# Reshaping a nanobody interface against an actinomycete glutathione S-transferase

The starting design is a 126-residue nanobody that rests its CDR2 and CDR3 on a glutathione S-transferase from Actinomycetes.

Target: MILHICPRDAWDPSAASYEGDTLATEGFIHCSPPDWVHVPATARFRGRTDLLVLEIDPALVDVPVVWEDGVPPSPDGRQFPHIYGPLPVSAVMTVSPYPPREDGSFPPLG

Starting nanobody: EVQLVESGGGVVQPGGSLRLSCAASGFTSSLSIMYWYRQAAGIERELIASIFFNGFTFYVDSVKGRFTISRDNSENTMYLQMNSLRAEDTGLYYCARRVLYRRGGQLYSSPDNDYWGQGTLVTVSS

In CDR3, L107 and S109 pair with the backbone of target W67, Y108 lies against that tryptophan, and R98 forms a salt bridge with target E68. In CDR2, F52, F56 and F58 cover the surface around target P64, Y84 and L23.

Every structure and outcome here comes from prediction, and no affinity has been measured. Numbering is sequential along each chain, and residues belong to the nanobody unless marked as the target's. Each step modifies the template, meaning the best design so far.

## 1. F52T + F56Y

F52 initially touches target P64, V66 and Y84, and F56 touches target V63 and P64. The modelled interface improves, making this the template. T52 keeps target P64 and Y84, Y56 shifts to target L23 and Y84–P86, and F53 and N54 settle onto target P64. A smaller residue 52 may let the loop seat better, though either replacement could be responsible.

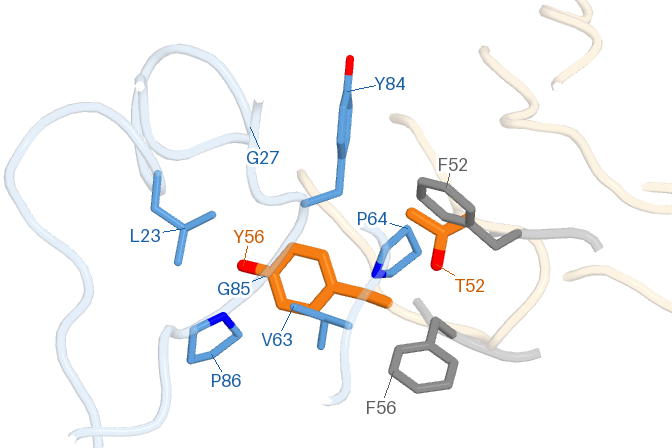
F52T + F56Y near target P64 and Y84, with old side chains gray, new ones orange and target residues blue. Throughout, dashed lines are the polar contacts of just the one model drawn; the text goes by what most predictions agree on, which may be fewer bonds.

## 2. T52Y

T52 sits against target P64 and Y84. With tyrosine, predicted affinity decreases sharply. Y52 keeps both contacts and adds a hydrogen bond to the backbone of target Y84, but Y56 and F58 change partners. The ring probably takes space its neighbors need.

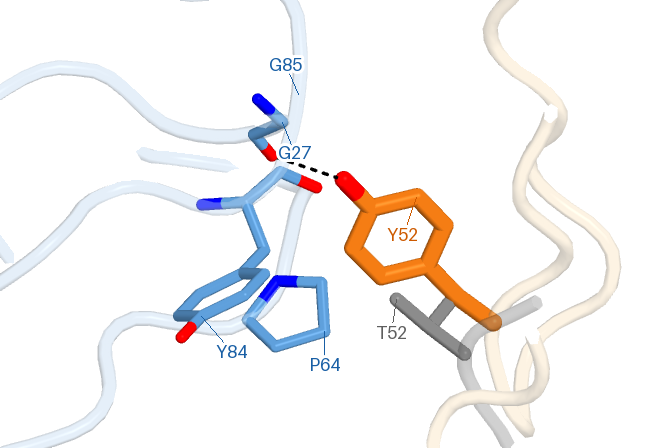
T52Y beside target P64 and Y84.

## 3. R98K

R98 pairs with the charge of target E68. Lysine is favored by the calculation and joins the template. The salt bridge persists, while T52 loses touch with target Y84. The contacts do not explain the gain.

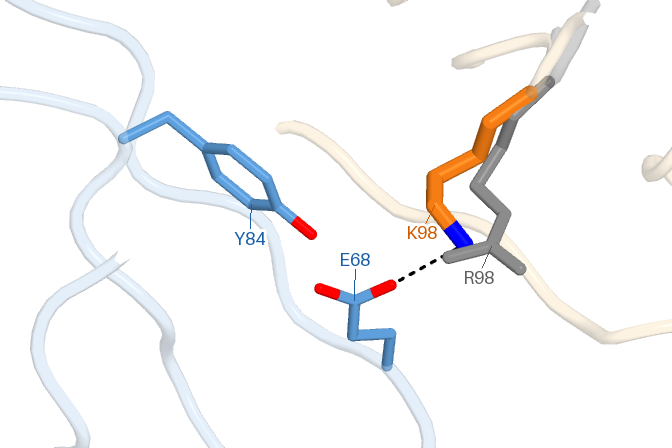
R98K with target E68 and Y84.

## 4. K98Y + L100Y

K98 holds the salt bridge, and L100 rests on target V66. The modelled interface deteriorates badly. Y98 finds no steady partner, while Y100 keeps target V66 and hydrogen-bonds to target E68. That neutral bond is likely a poor substitute for the charge pair, though extra bulk may also hurt.

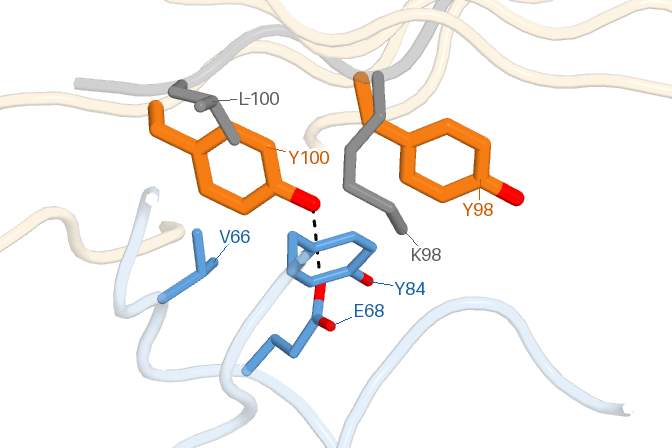
K98Y + L100Y around target V66 and E68.

## 5. F53L + L107F

Both old residues touch target P64, and L107 also meets target V66 and the backbone of target W67. Predicted affinity is about unchanged, so the template stays. These contacts survive and F107 adds a backbone hydrogen bond with target V65. Both sites seem to tolerate this exchange of hydrophobic shapes.

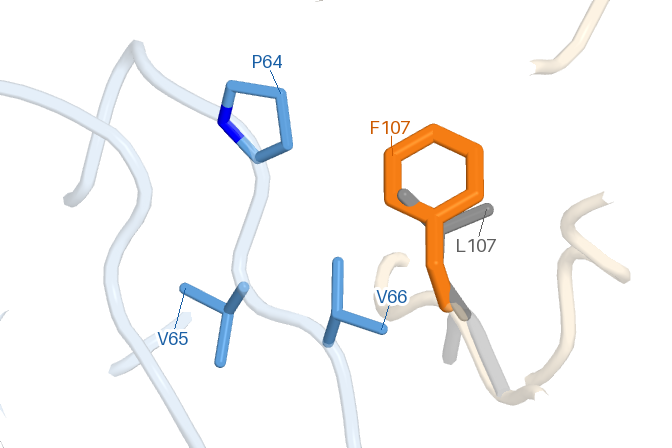
L107F along target P64, V65 and V66.

## 6. F58Y

F58 lies across target A24–G27, at the end of a helix. The calculation disfavors the added hydroxyl. Y58 hydrogen-bonds to target E19 and touches target L23 and A24, while N54 leaves target P64. Reaching the new partner may pull CDR2 out of position.

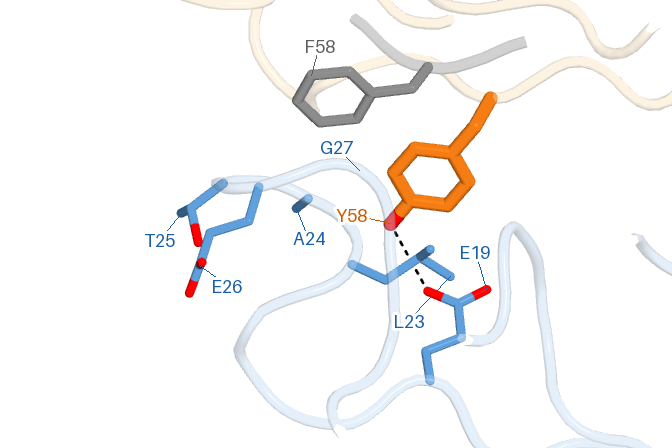
F58Y near target E19 and L23–G27.

## 7. Y108L + S109G

Y108 leans on target W67, and S109 makes backbone hydrogen bonds to target W67 and Q79. Predicted affinity decreases. Glycine preserves those bonds and leucine still reaches the tryptophan, so no lost partner explains it. Possibly leucine covers the flat indole less well than an aromatic ring does.

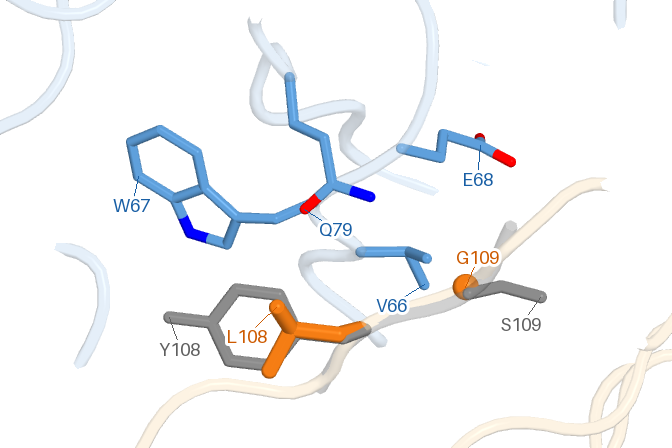
Y108L + S109G beside target W67 and Q79.

## 8. S109G + P111A

S109 bonds through its main chain, while P111 touches target D69. The modelled interface holds level, and the template is kept. G109 retains the bonds, but A111 has no steady contact. The proline contact looks dispensable, and the tolerance of glycine here points toward Y108L as the cost in step 7.

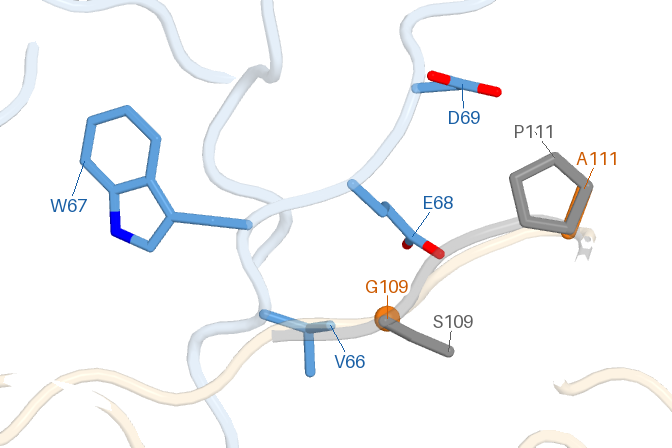
S109G + P111A along target V66–D69.

## 9. L107F

L107, replaced alone this time, covers target P64 and V66. The calculation shows no real preference, so leucine stays. F107 again adds a backbone bond with target V65, and Q106 gains target P58 and V65. Extra contacts need not bring extra predicted affinity.

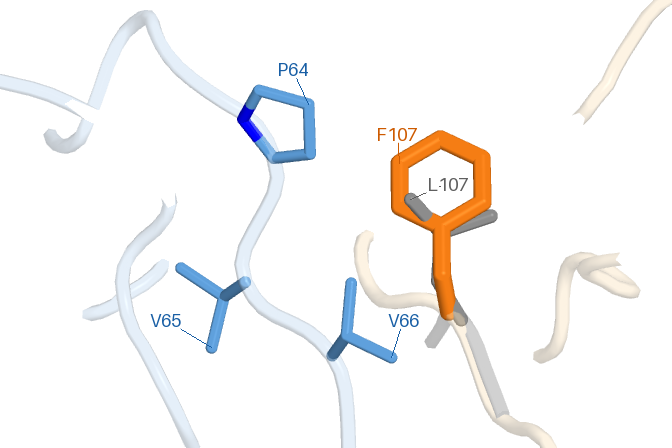
L107F against target P64–V66.

## 10. F58N + S109G

F58 spans target A24–G27, and S109 bonds to target W67 and Q79. Predicted affinity increases, and both replacements enter the template. N58 hydrogen-bonds to the backbone of target L23 and A24, framework L47 reaches target E26, and G109 keeps its bonds. Since glycine looked neutral in step 8, the likelier contributor is asparagine, whose small amide suits exposed backbone at a helix end.

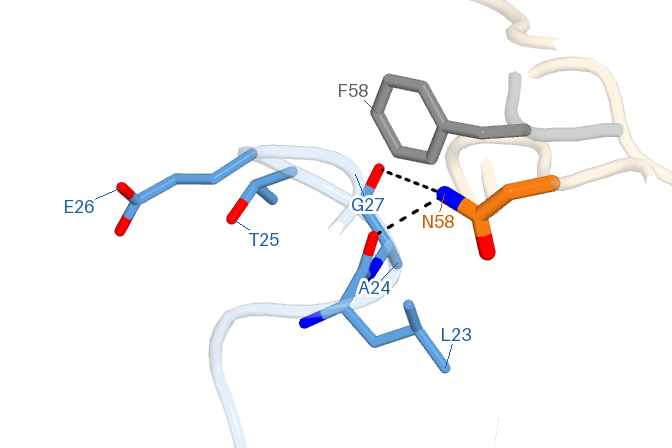
F58N next to target L23–G27.

## 11. Y108G

The Y108 ring lies on target W67. Without it, the modelled interface deteriorates. G108 only grazes target V66 and W67. This single replacement suggests that covering the tryptophan matters, although consecutive glycines may also loosen the loop.

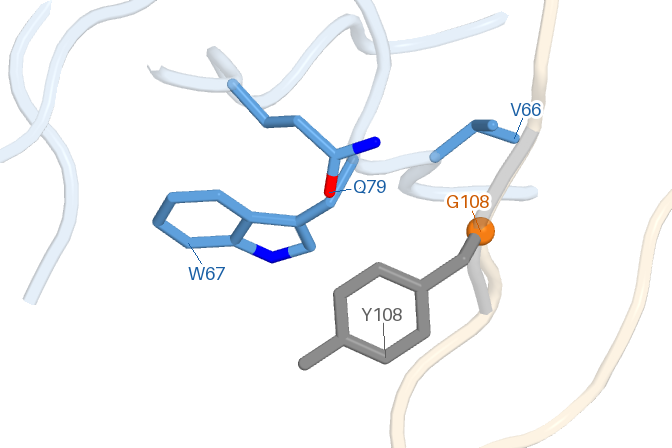
Y108G with target V66, W67 and Q79.

## 12. N54Y + L107Q

N54 touches target P64, and L107 covers target P64 and V66. The pair is strongly disfavored by the calculation. Q107 keeps its backbone bond but loses both packing contacts, and F53 leaves target P64 while Y54 stays there. A polar amide probably suits this hydrophobic patch poorly, and bulk at 54 may share the blame.

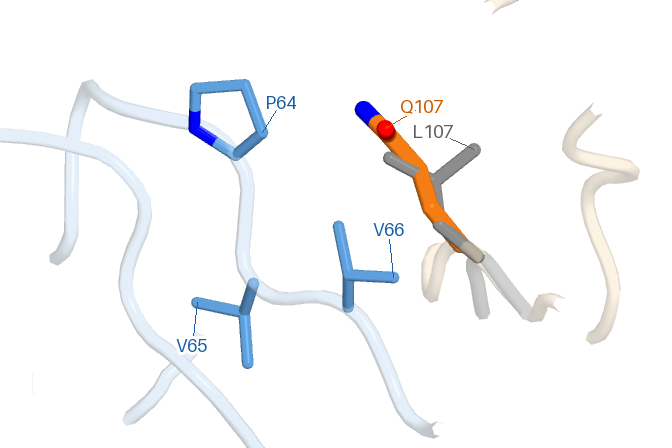
L107Q over target P64–V66.

## 13. N54W + Y108H

In the template, N54 meets target P64 and Y108 meets target W67. Predicted affinity decreases. Both contacts remain, W54 adds target V63, and H108 hydrogen-bonds to target Q79. The contacts offer no clear cause, though a smaller, more polar ring at 108 could contribute.

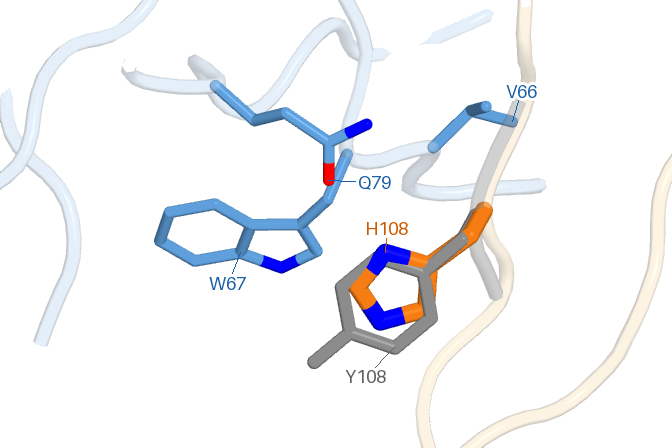
Y108H near target W67 and Q79.

## 14. Y56F + N58F

Y56 by now touches target D62 and V63, hydrogen-bonding to the backbone of the former, while N58 bonds to target L23 and A24. The modelled interface deteriorates. F56 moves to target Y84–P86, and F58 lies on target A24, E26 and G27. Neither side chain can make the former hydrogen bonds, a plausible reason for the loss.

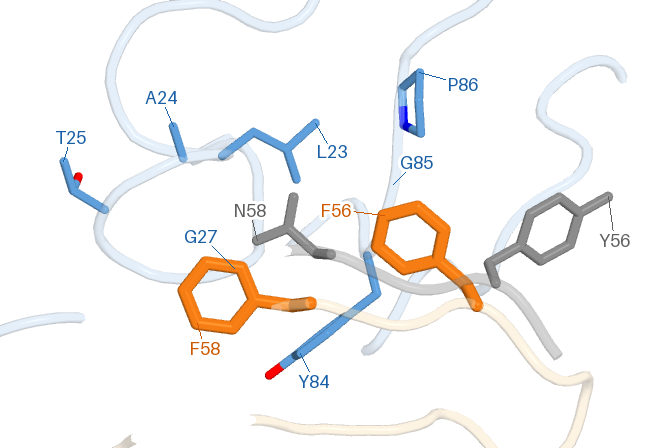
Y56F + N58F among target A24, G27, Y84 and P86.

## 15. T52F + N58Y

T52 rests on target P64, and N58 holds the backbone of target L23 and A24. A large decrease in predicted affinity follows. F52 touches target P64 and Y84, Y58 touches target L23 and P86 without the hydrogen bonds, and F53 and L107 lose target P64. As in step 2, a ring at 52 may disturb the seating.

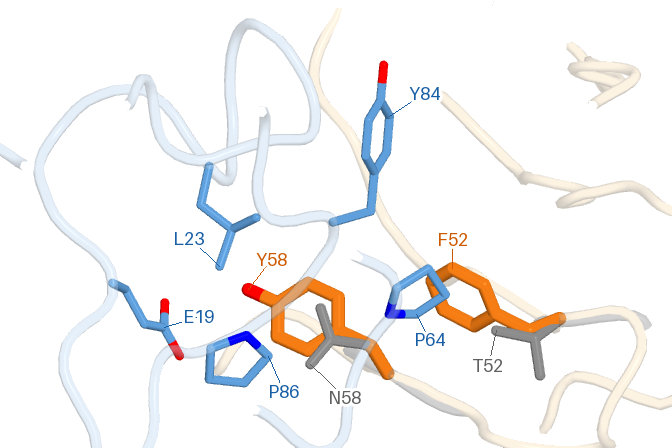
T52F + N58Y near target L23, P64 and Y84, with the old binder laid onto the new pose.

## 16. F53I + N54V

F53 and N54 both press against target P64. The calculation disfavors this pair. I53 and V54 make only glancing contact there, perhaps because these beta-branched side chains lack the reach or alter the turn.

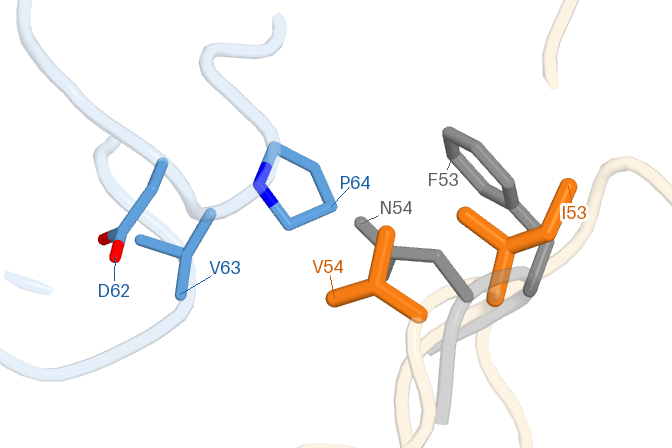
F53I + N54V beside target D62–P64.

## 17. N54F + L100W

N54 contacts target P64, and L100 contacts target V66. Here the modelled interface deteriorates severely. F54 keeps its partner and W100 spreads over target P64, V66 and Y84, but F53, Q106 and P111 each lose a contact. The added bulk probably displaces parts of both loops.

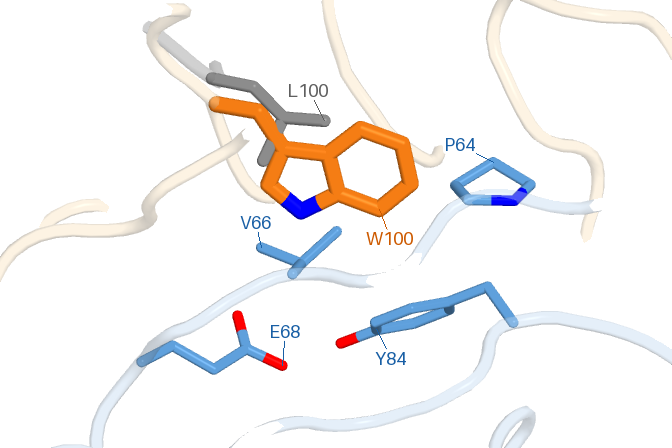
L100W among target P64, V66, E68 and Y84.

## 18. N58V + Y108S

N58 bonds to the backbone of target L23 and A24, while Y108 covers target W67. Predicted affinity decreases. V58 touches the same residues without hydrogen bonding, and S108 scarcely reaches the target. Either loss could account for the result.

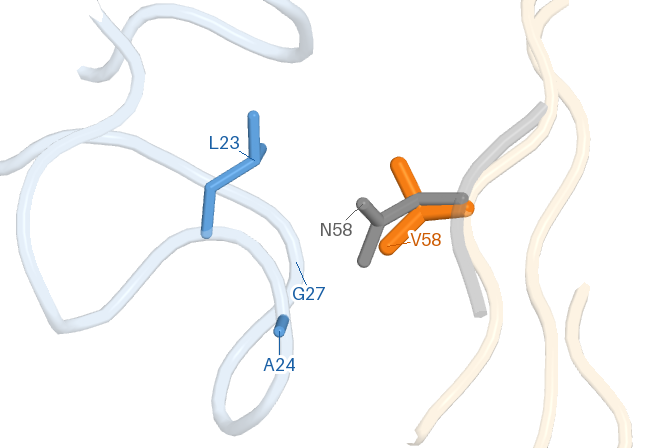
N58V by target L23, A24 and G27.

## What this target wants from a binder

The best design is the template from step 10, carrying F52T + F56Y + F58N + R98K + S109G. Its modelled interface is confidently predicted and greatly improved over the start.

Final nanobody: EVQLVESGGGVVQPGGSLRLSCAASGFTSSLSIMYWYRQAAGIERELIASITFNGYTNYVDSVKGRFTISRDNSENTMYLQMNSLRAEDTGLYYCARKVLYRRGGQLYGSPDNDYWGQGTLVTVSS

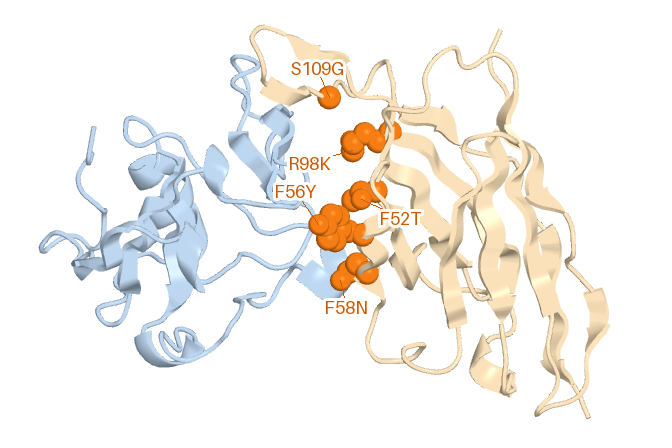
The final complex, with the target pale blue, the binder pale orange and side chains that differ from the start as orange spheres.

In CDR3, the predictions favor backbone pairing of residues 107 and 109 with target W67, supported by leucine or phenylalanine at 107 and tyrosine at 108. They prefer lysine to arginine at 98, opposite target E68. The side chains at 109 and 111 appear to matter little.

In CDR2, they favor a small threonine at 52, with F53 and N54 gathered around target P64. Y56 and N58 supply hydrogen bonds to the target's backbone, although the evidence for both comes from paired replacements.

The calculations argue against rings at 52, tyrosine at 58 and stripping the side chain from 108. Designs with aromatics at 54 or 100, glutamine at 107 or no charge at 98 are also disfavored, always alongside a second replacement. An added contact that unseats its neighbors is seldom worth having in these models.